Mutations in a minibinder against a Pedobacter YbjN domain-containing protein

The starting design is an 88-residue minibinder set against a YbjN domain-containing protein from Pedobacter sp. All structures and outcomes described here come from computation, and none has been measured.

Target sequence: MVPNKILEAQAFWSHEQELADKDSISQIAAQFSGIPPIHDHEGSLTLTTSYLSINGETDLIIQLTDIDQLYLGFDDVYRRNFIKNFGLTCQPLRITYSNSLKAEVVYIIADYNFVGCAMTEQLFNQIHDLLS

Starting binder sequence: QEEERIFYLRQFLRFLRQHFEEFLDVDFTAVEIRELKEILEMILRFFNDKLTDAERAMLRRLIRRLSAKRGSRNGRGRWGRFVRFPRQ

Structure prediction before any mutation:
């Protein structure tokens, strides 16, 4: 049975581990409105009733039942200066998930544009609703 | 290349001018205040000759106002939303 698609977007994303080494120049560049947020990967995001995927040069797939935590906002890893306007118009989605082998943390920004990234909050809300 | 960077810098400065007091009302952490000040100081250092007198004055005023702010322990505001799911 093929899961139903709920949401599609273009996404920027990073593994937690990839964000530790971002330099000051990259952070200054992110403040300019025409430059993407700090990110390591990008691709086409699909949310279904069963999984979240982002497909690009590097793929991400997360089974929804593996998700331990959702957080919409900034933390010590994905900081406000990674996004234009010091994060006033856009917040990342942090997903913590695990299987029997390991735990993972990723940061996702969906449909980033000159206004903000409202799809990121919609993604949070949809996943929350599916898992509630 | 340089003209493109100056264009985007002007967009950022316009955002700051338009939202100056709203920006200062954000409940930034001490770390966030420090990082923001560093960015503003680097703009003044590297782009000083490209800025107007009004833009330089605005940036210096913002740095002073940020220096007077007390950082929160948590920069949550209305945008930090957290959900944890129990394991089944």
């Amino acid at each position: 049975m093929v899961p139903n698609k709920i949401l599609e977007a273009q996404a920027f994303w990073s593994h937690e581990q990839e964000l530790a080494d971002k330099d000051s120049i990259s952070q200054i560049a992110a403040q300019f409105s025409g430059i993407p947020p700090i990110h390591d990967h990008e691709g086409s995001l699909t949310l279904t009733t069963s999984y979240l995927s982002i497909n690009g040069e590097t793929d991400l797939i997360i089974q929804l039942t593996d998700i331990d935590q959702l957080y919409l906002g900034f933390d010590d890893v994905y900081r406000r200066n990674f996004i234009k306007n010091f994060g006033l118009t856009c917040q990342p989605l942090r997903i913590t998930y695990s299987n029997s082998l390991k735990a993972e943390v990723v940061y996702i920004i969906a449909d980033y544009n000159f206004v903000g990234c409202a799809m990121t909050e919609q993604l949070f809300n949809q996943i929350h609703d599916l898992l509630s | 290349q340089e003209e493109e960077r100056i264009f985007y810098l002007r967009q950022f400065l316009r955002f700051l001018r338009q939202h100056f007091e709203e920006f200062l009302d954000v409940d930034f952490t001490a770390v966030e205040i420090r990082e923001l000040k560093e960015i503003l100081e680097m703009i003044l250092r590297f782009f000083n000759d490209k800025l107007t007198d009004a833009e330089r004055a605005m940036l210096r005023r913002l740095i002073r106002r940020l220096s007077a702010k007390r950082g929160s322990r948590n920069g949550r505001g209305r945008w930090g939303r957290f959900v944890r799911f129990p394991r089944q």

The binder's first two helices lie across a largely hydrophobic surface that includes target Ile28, Phe32, Phe86 and Leu88, with target Arg79 and Arg80 at its edge. A binder strand, running from Arg81 to Phe85, pairs through its backbone with target Asp68, Leu70 and Leu72 and rests its side chains against the target helix bearing Phe124 and His128. Each variant is built on the best design so far, the incumbent, and compared with it. Mutations are always in the binder.

(1) It seems from the prediction that the variant with Leu36 to Ala and Val83 to Ile binds more strongly than the starting design. Ala36, in the second helix, still touches target Phe86, and binder Phe12 now joins it there. Ile83 keeps the strand pairing and may fill the space against target Phe124 and His128 better than valine. Neither mutation can be credited separately, and both are carried forward.

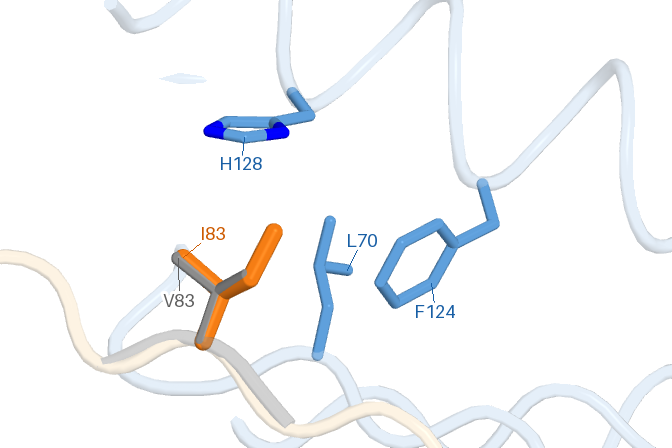
Val83 to Ile near target Leu70, Phe124 and His128, with the old side chain gray, the new one orange and target residues blue. The close-ups each come from a single predicted structure, whose polar contacts are dashed; the text follows the consensus of the predictions, so the two can differ.

(2) Introduced into the binder, Phe23 to Leu and Val31 to Lys give an improved predicted affinity. Leu23, in the first helix, reaches target Leu88 as well as Phe86, perhaps because a flexible aliphatic chain fits between them. Lys31 keeps the contact with target Arg79 but brings like charges together, so its contacts do not explain the gain. Both mutations are kept.

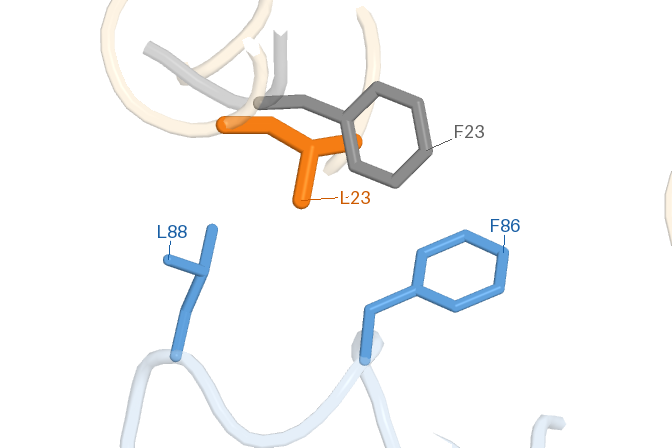
Phe23 to Leu near target Phe86 and Leu88.

(3) Bearing Arg81 to Pro and Arg84 to Asp, the binder is predicted to bind less strongly. Pro81 stays against target Leu72 and Phe124 but lacks arginine's salt bridge to target Glu121 and hydrogen bond to Asn125, a plausible cost. Asp84, further along the strand, forms a hydrogen bond with target Gln69. The incumbent stands.

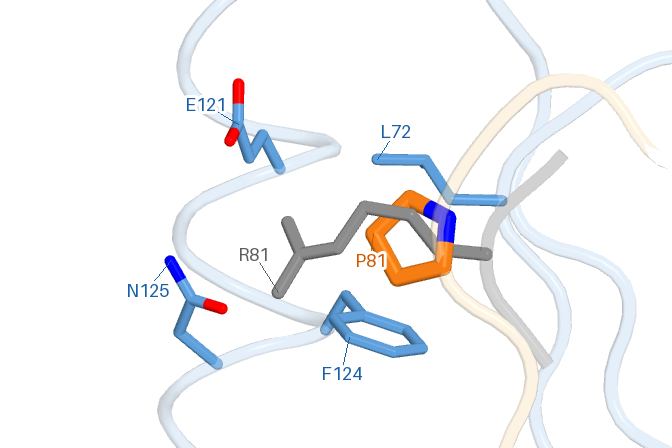
Arg81 to Pro near target Leu72, Glu121, Phe124 and Asn125.

(4) The variant with Glu32 to Asp and Pro86 to Arg appears in the model to bind less strongly than the incumbent. Glu32, in the second helix, lies along target Arg79 and Arg80 and hydrogen-bonds to the Arg80 backbone. Aspartate, probably too short, retains only a backbone hydrogen bond to target Asn81. Binder position 86 makes no lasting contact in either form. The pair is dropped.

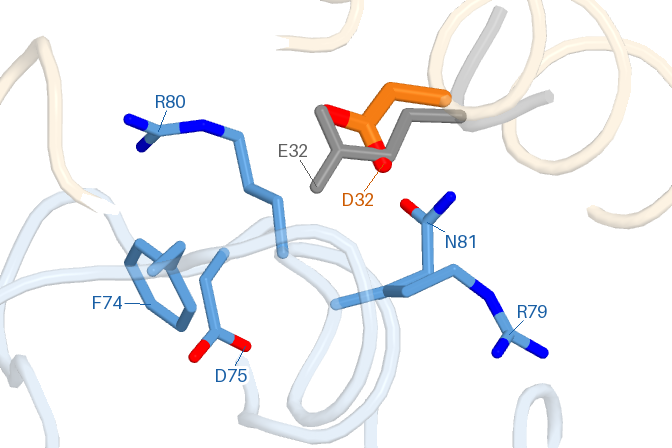
Glu32 to Asp near target Arg79, Arg80 and Asn81.

(5) With Asn74 to Ser and Arg87 to Asp, computed affinity is compromised. Ser74 only grazes target Asp76, whereas asparagine hydrogen-bonds to the backbone of target Phe74. Asp87 gives up the salt bridge to target Asp68 and the hydrogen bond to Ser98, and may be repelled by this acidic edge. Neither loop mutation is kept.

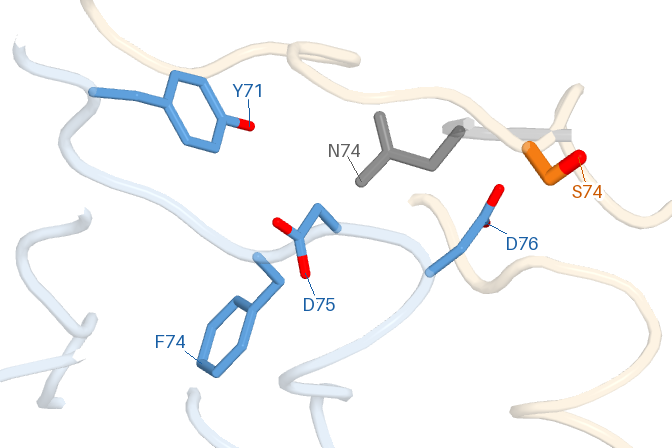
Asn74 to Ser near target Phe74, Asp75 and Asp76.

(6) Carrying Glu35 to Pro and Ile83 to Glu, the binder has weaker predicted binding. Proline removes the salt bridge to target Arg79 and the hydrogen bonds to Gln27 and Asn81, and may strain the second helix. Glu83 preserves the strand pairing but places a charge against target Phe124. Either could be responsible, and both are discarded.

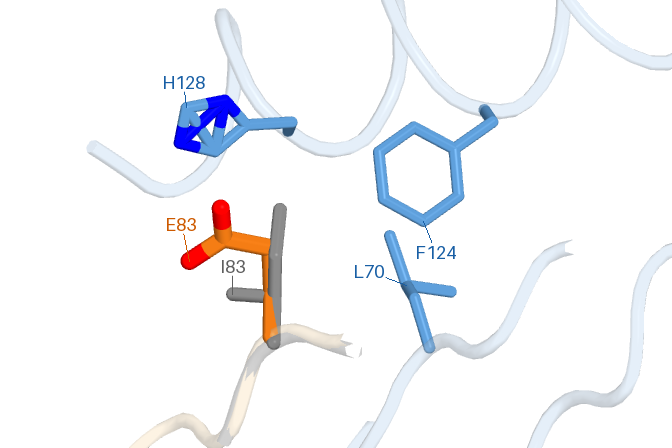
Ile83 to Glu near target Leu70, Phe124 and His128.

(7) The variant with Glu35 to Val and Arg81 to Phe is predicted to bind far less strongly than the incumbent. Val35 merely touches target Asn81, while Phe81 lies against target Leu72 and Phe124 without engaging Glu121 or Asn125. Nonpolar side chains thus replace salt bridges in separate parts of the interface, which may explain the size of the loss. The incumbent is unchanged.

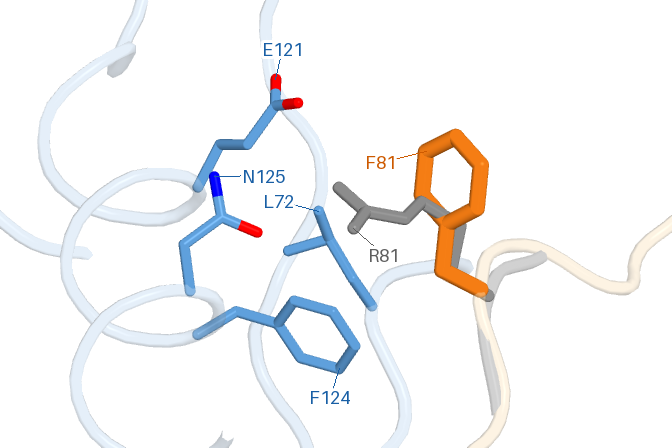
Arg81 to Phe near target Leu72, Glu121, Phe124 and Asn125.

(8) Introducing Glu32 to Asp and Ala36 to Lys severely compromises predicted affinity. The complex cannot be modelled reliably, so the new contacts are unknown. A long, charged lysine would plausibly fit poorly where alanine meets target Phe86, compounding the shortening at binder position 32. The variant is set aside.

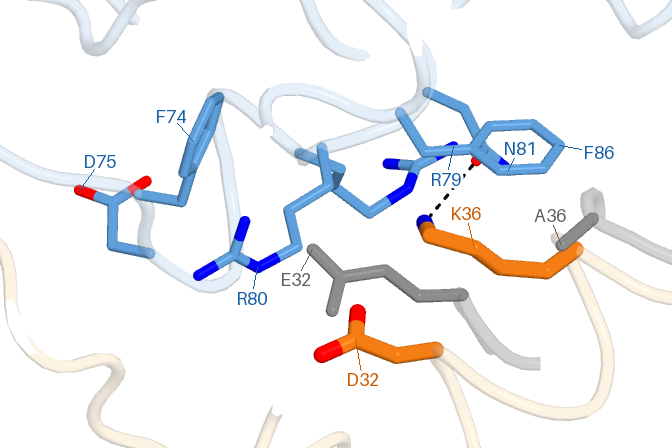
Glu32 to Asp and Ala36 to Lys, shown with target Arg79, Arg80, Asn81 and Phe86.

(9) Bearing Gly75 to Glu, the binder has about the same computed binding strength. The loop loses its backbone hydrogen bonding to target Asp76, and binder Arg87 loses its salt bridge to target Asp68, while binder Asp27 gains a backbone hydrogen bond to target Arg80. The lost contacts may be dispensable or compensated. Glycine is retained.

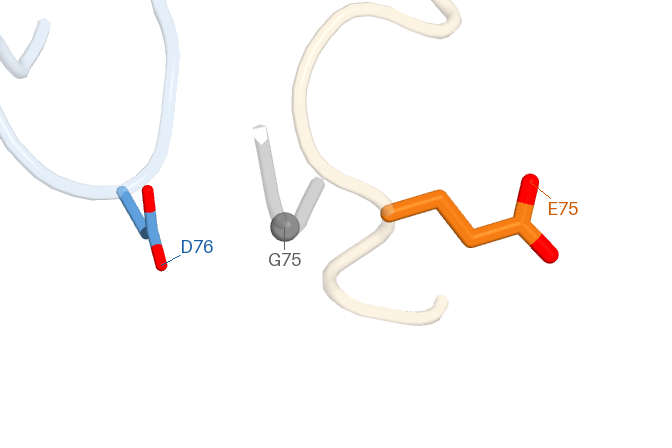
Gly75 to Glu near target Asp76.

(10) The variant with Glu32 to Gln and Ile83 to Val seems, as modelled, to bind far less strongly. Gln32 keeps only its contact with target Arg80, and neighbouring binder Glu35 loses its hold on target Asn81. Glutamine matches glutamate in length, so charge may also matter beside this basic loop. Val83 keeps the same partners but undoes an earlier mutation and could share the cost. Both are rejected.

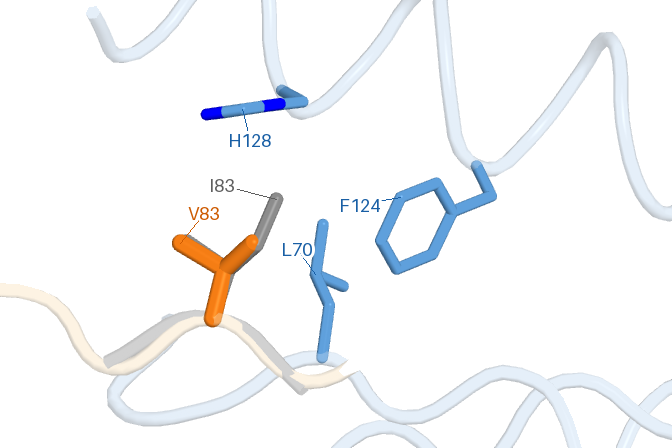
Ile83 to Val near target Leu70, Phe124 and His128.

(11) Introduced alone, Arg84 to Asp leaves predicted affinity essentially conserved. Simple contact with target Gln69 becomes a hydrogen bond, and the position appears to accept either charge. This points to Arg81 to Pro as the source of the loss in variant 3. Arg84 stays.

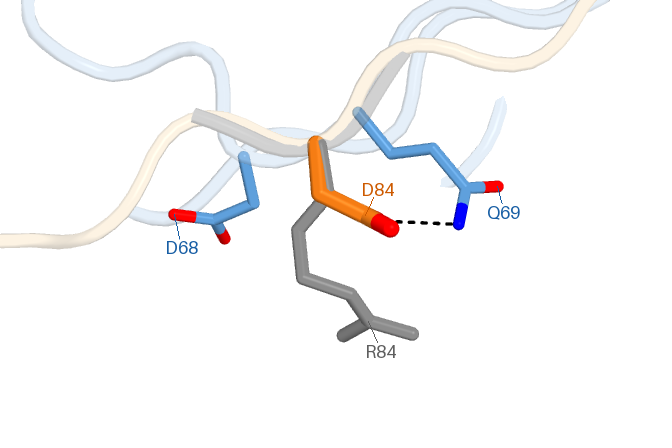
Arg84 to Asp near target Asp68 and Gln69.

(12) With Tyr8 to Phe and Leu9 to Lys, the binder is expected to bind far less strongly. Tyr8, in the first helix, covers target Phe32, Ser33 and Gly34, whereas phenylalanine meets only Gly34. Lys9 brings a charged side chain against target Phe32. Binder Glu32 also loses its hydrogen bonds, suggesting that the disturbance spreads to the second helix. Neither mutation is adopted.

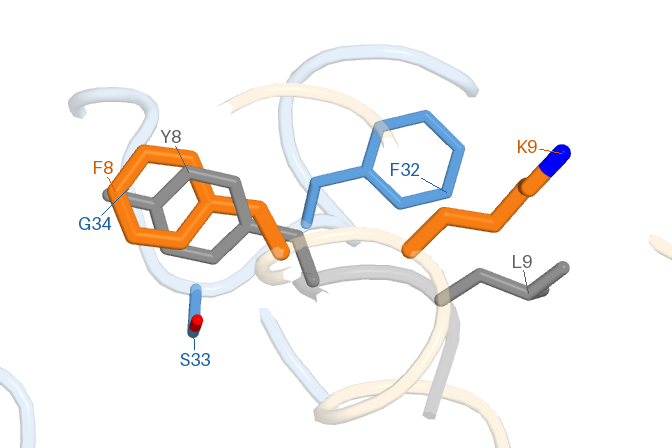
Tyr8 to Phe and Leu9 to Lys near target Phe32, Ser33 and Gly34.

(13) The variant with Ile39 to Val and Asn74 to Gly binds less strongly than the incumbent in the prediction. The smaller Val39, in the second helix, still meets target Gln27, Ile28 and Phe86 but no longer reaches Gln31 or Asn81. Gly74, like serine earlier, forfeits the hydrogen bond to target Phe74. Either loss could matter, and the incumbent remains.

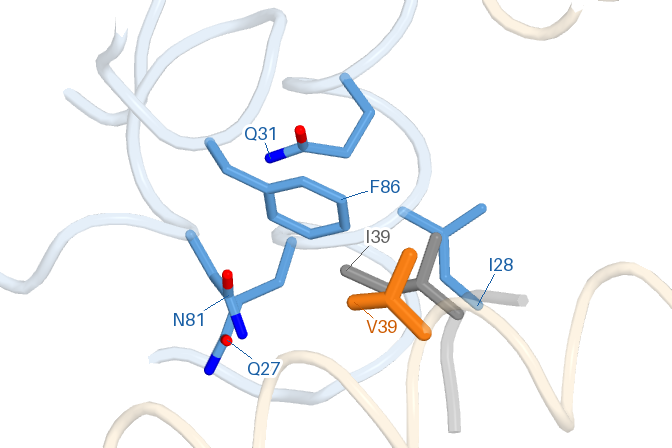
Ile39 to Val near target Gln27, Ile28, Gln31, Asn81 and Phe86.

(14) Together, Glu32 to Gln and Arg81 to Tyr lower the computed affinity. Gln32 again touches only target Arg80. Tyr81 meets target Phe124 but loses both the backbone pairing with Leu72 and the polar links to Glu121 and Asn125. As with phenylalanine, a ring seems a poor substitute for arginine's charged tip. The pair is not retained.

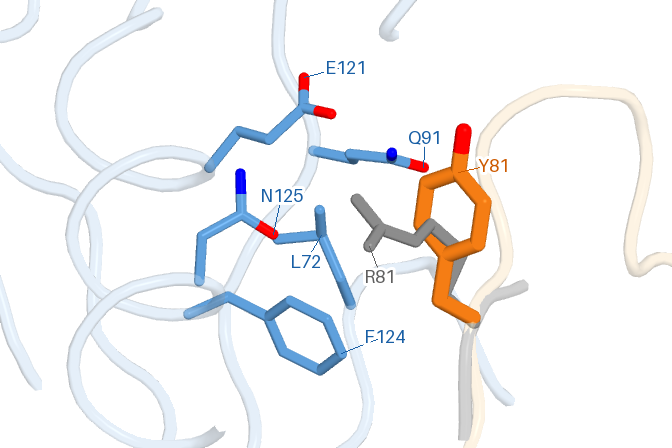
Arg81 to Tyr near target Leu72, Glu121, Phe124 and Asn125.

(15) Bearing Thr29 to Lys and Ile83 to Asn, the binder is modelled as binding less strongly. Lys29, in the loop between the first two helices, gains a salt bridge to target Asp76. However, the pose shifts, and Asn83 has no stable contact with the target. A small polar residue may fail to hold the strand against target Phe124 and His128. Both mutations are dropped.

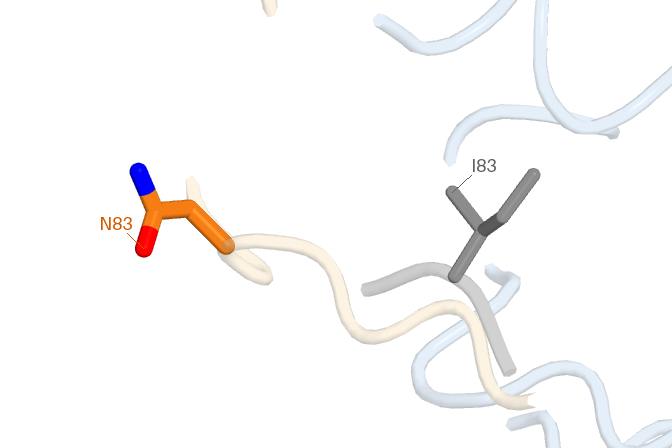
Ile83 to Asn, with the old binder laid onto the new pose and no target residue close enough to draw.

(16) It seems that the variant with Phe12 to Asn and Arg76 to Gly has weaker predicted binding. Phe12, in the first helix, spans target Gln31, Phe32 and Phe86. Asparagine hydrogen-bonds to the backbone of target Gln31 and Ser33 but leaves Phe86, probably a poor trade on this aromatic surface. Gly76 loses the loop's salt bridge to target Glu16. The incumbent holds.

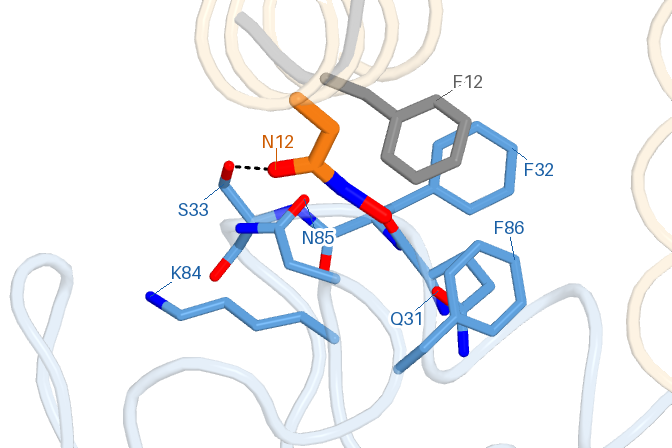
Phe12 to Asn near target Gln31, Phe32, Ser33 and Phe86.

(17) Introduced into the binder, Tyr8 to Arg and Pro86 to Arg improve the predicted affinity. Arg8 lies along target Phe32, Ser33 and Ile35 and hydrogen-bonds to the Ser33 backbone, a good use of a long chain with a polar tip. Arg86 again makes no lasting contact, so Arg8 is the likelier contributor, although it is not tested alone. Both are carried forward.

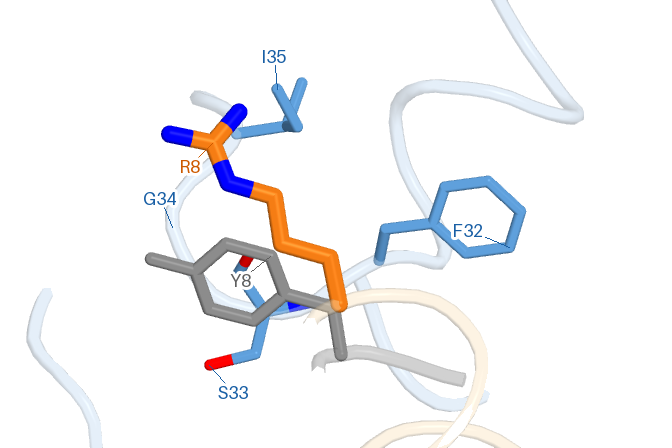
Tyr8 to Arg near target Phe32, Ser33, Gly34 and Ile35.

(18) Bearing Phe28 to Trp, the binder is predicted to bind more strongly. The larger ring, in the loop between the first two helices, keeps contact with target Arg80 and extends to Phe86. Bridging an arginine and an aromatic ring suits tryptophan and probably explains the gain, despite some contacts lost elsewhere, including the hydrogen bond from binder Asn74. This variant becomes the incumbent.

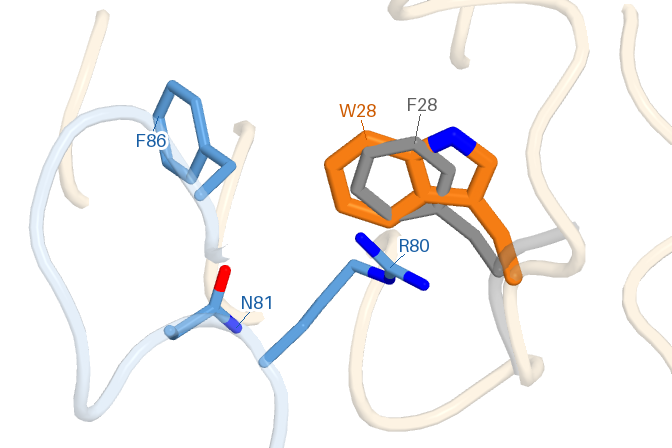
Phe28 to Trp near target Arg80, Asn81 and Phe86.

(19) The variant with Glu32 to Asp and Arg76 to Ile appears by computation to bind less strongly. Asp32 keeps the hydrogen bond to the target Arg80 backbone but loses Arg79 and Asn81. Ile76 rests against target Tyr71, giving up salt bridges to Glu16 and Asp75 and a hydrogen bond to Tyr107. Both changes plausibly weaken the polar rim, and neither is kept.

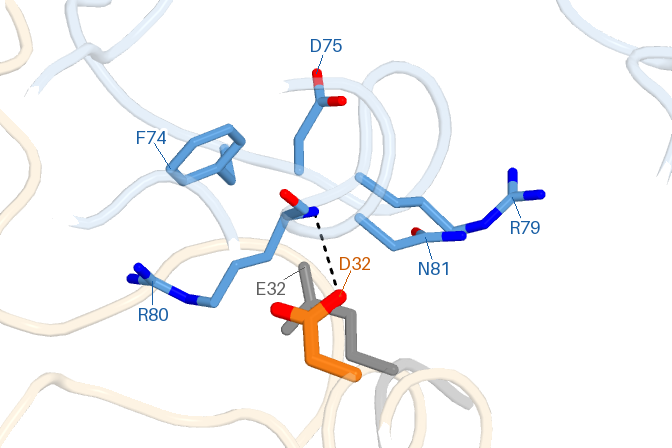
Glu32 to Asp near target Arg79, Arg80 and Asn81.

The best design overall is variant 18, which differs from the start at Arg8, Leu23, Trp28, Lys31, Ala36, Ile83 and Arg86. It has a confidently modelled interface and is predicted to bind far more strongly than the starting design.

Final binder sequence: QEEERIFRLRQFLRFLRQHFEELLDVDWTAKEIREAKEILEMILRFFNDKLTDAERAMLRRLIRRLSAKRGSRNGRGRWGRFIRFRRQ

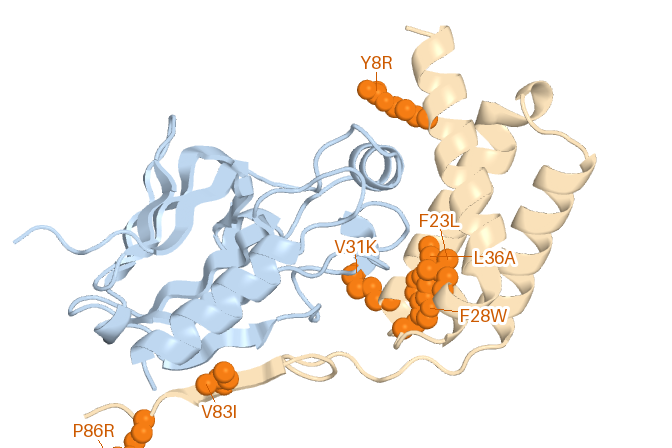
The final complex, with the target pale blue, the binder pale orange and the side chains that differ from the start as orange spheres.

The predictions favor a nonpolar cover over target Phe86 and its neighbours, supplied by binder Phe12, Leu23, Trp28, a small Ala36 and Ile39. They also favor a paired binder strand with hydrophobic Ile83 against target Phe124 and His128, and Arg81 reaching target Glu121 and Asn125. Around these patches, long charged side chains fare best: binder Glu32 and Glu35 beside target Arg79 to Asn81, Arg8 at the target Ser33 backbone, and Arg76 near target Glu16 and Asp75. Binder positions 75 and 84 tolerate the acidic residues tried.

The predictions disfavor shortening or neutralizing binder Glu32, removing the charge from Glu35 or Arg81, and placing polar or charged residues at binder positions 9, 12, 36 or 83. Most of these preferences are inferred from paired mutations, and the clearest evidence for an individual gain is tryptophan at binder position 28.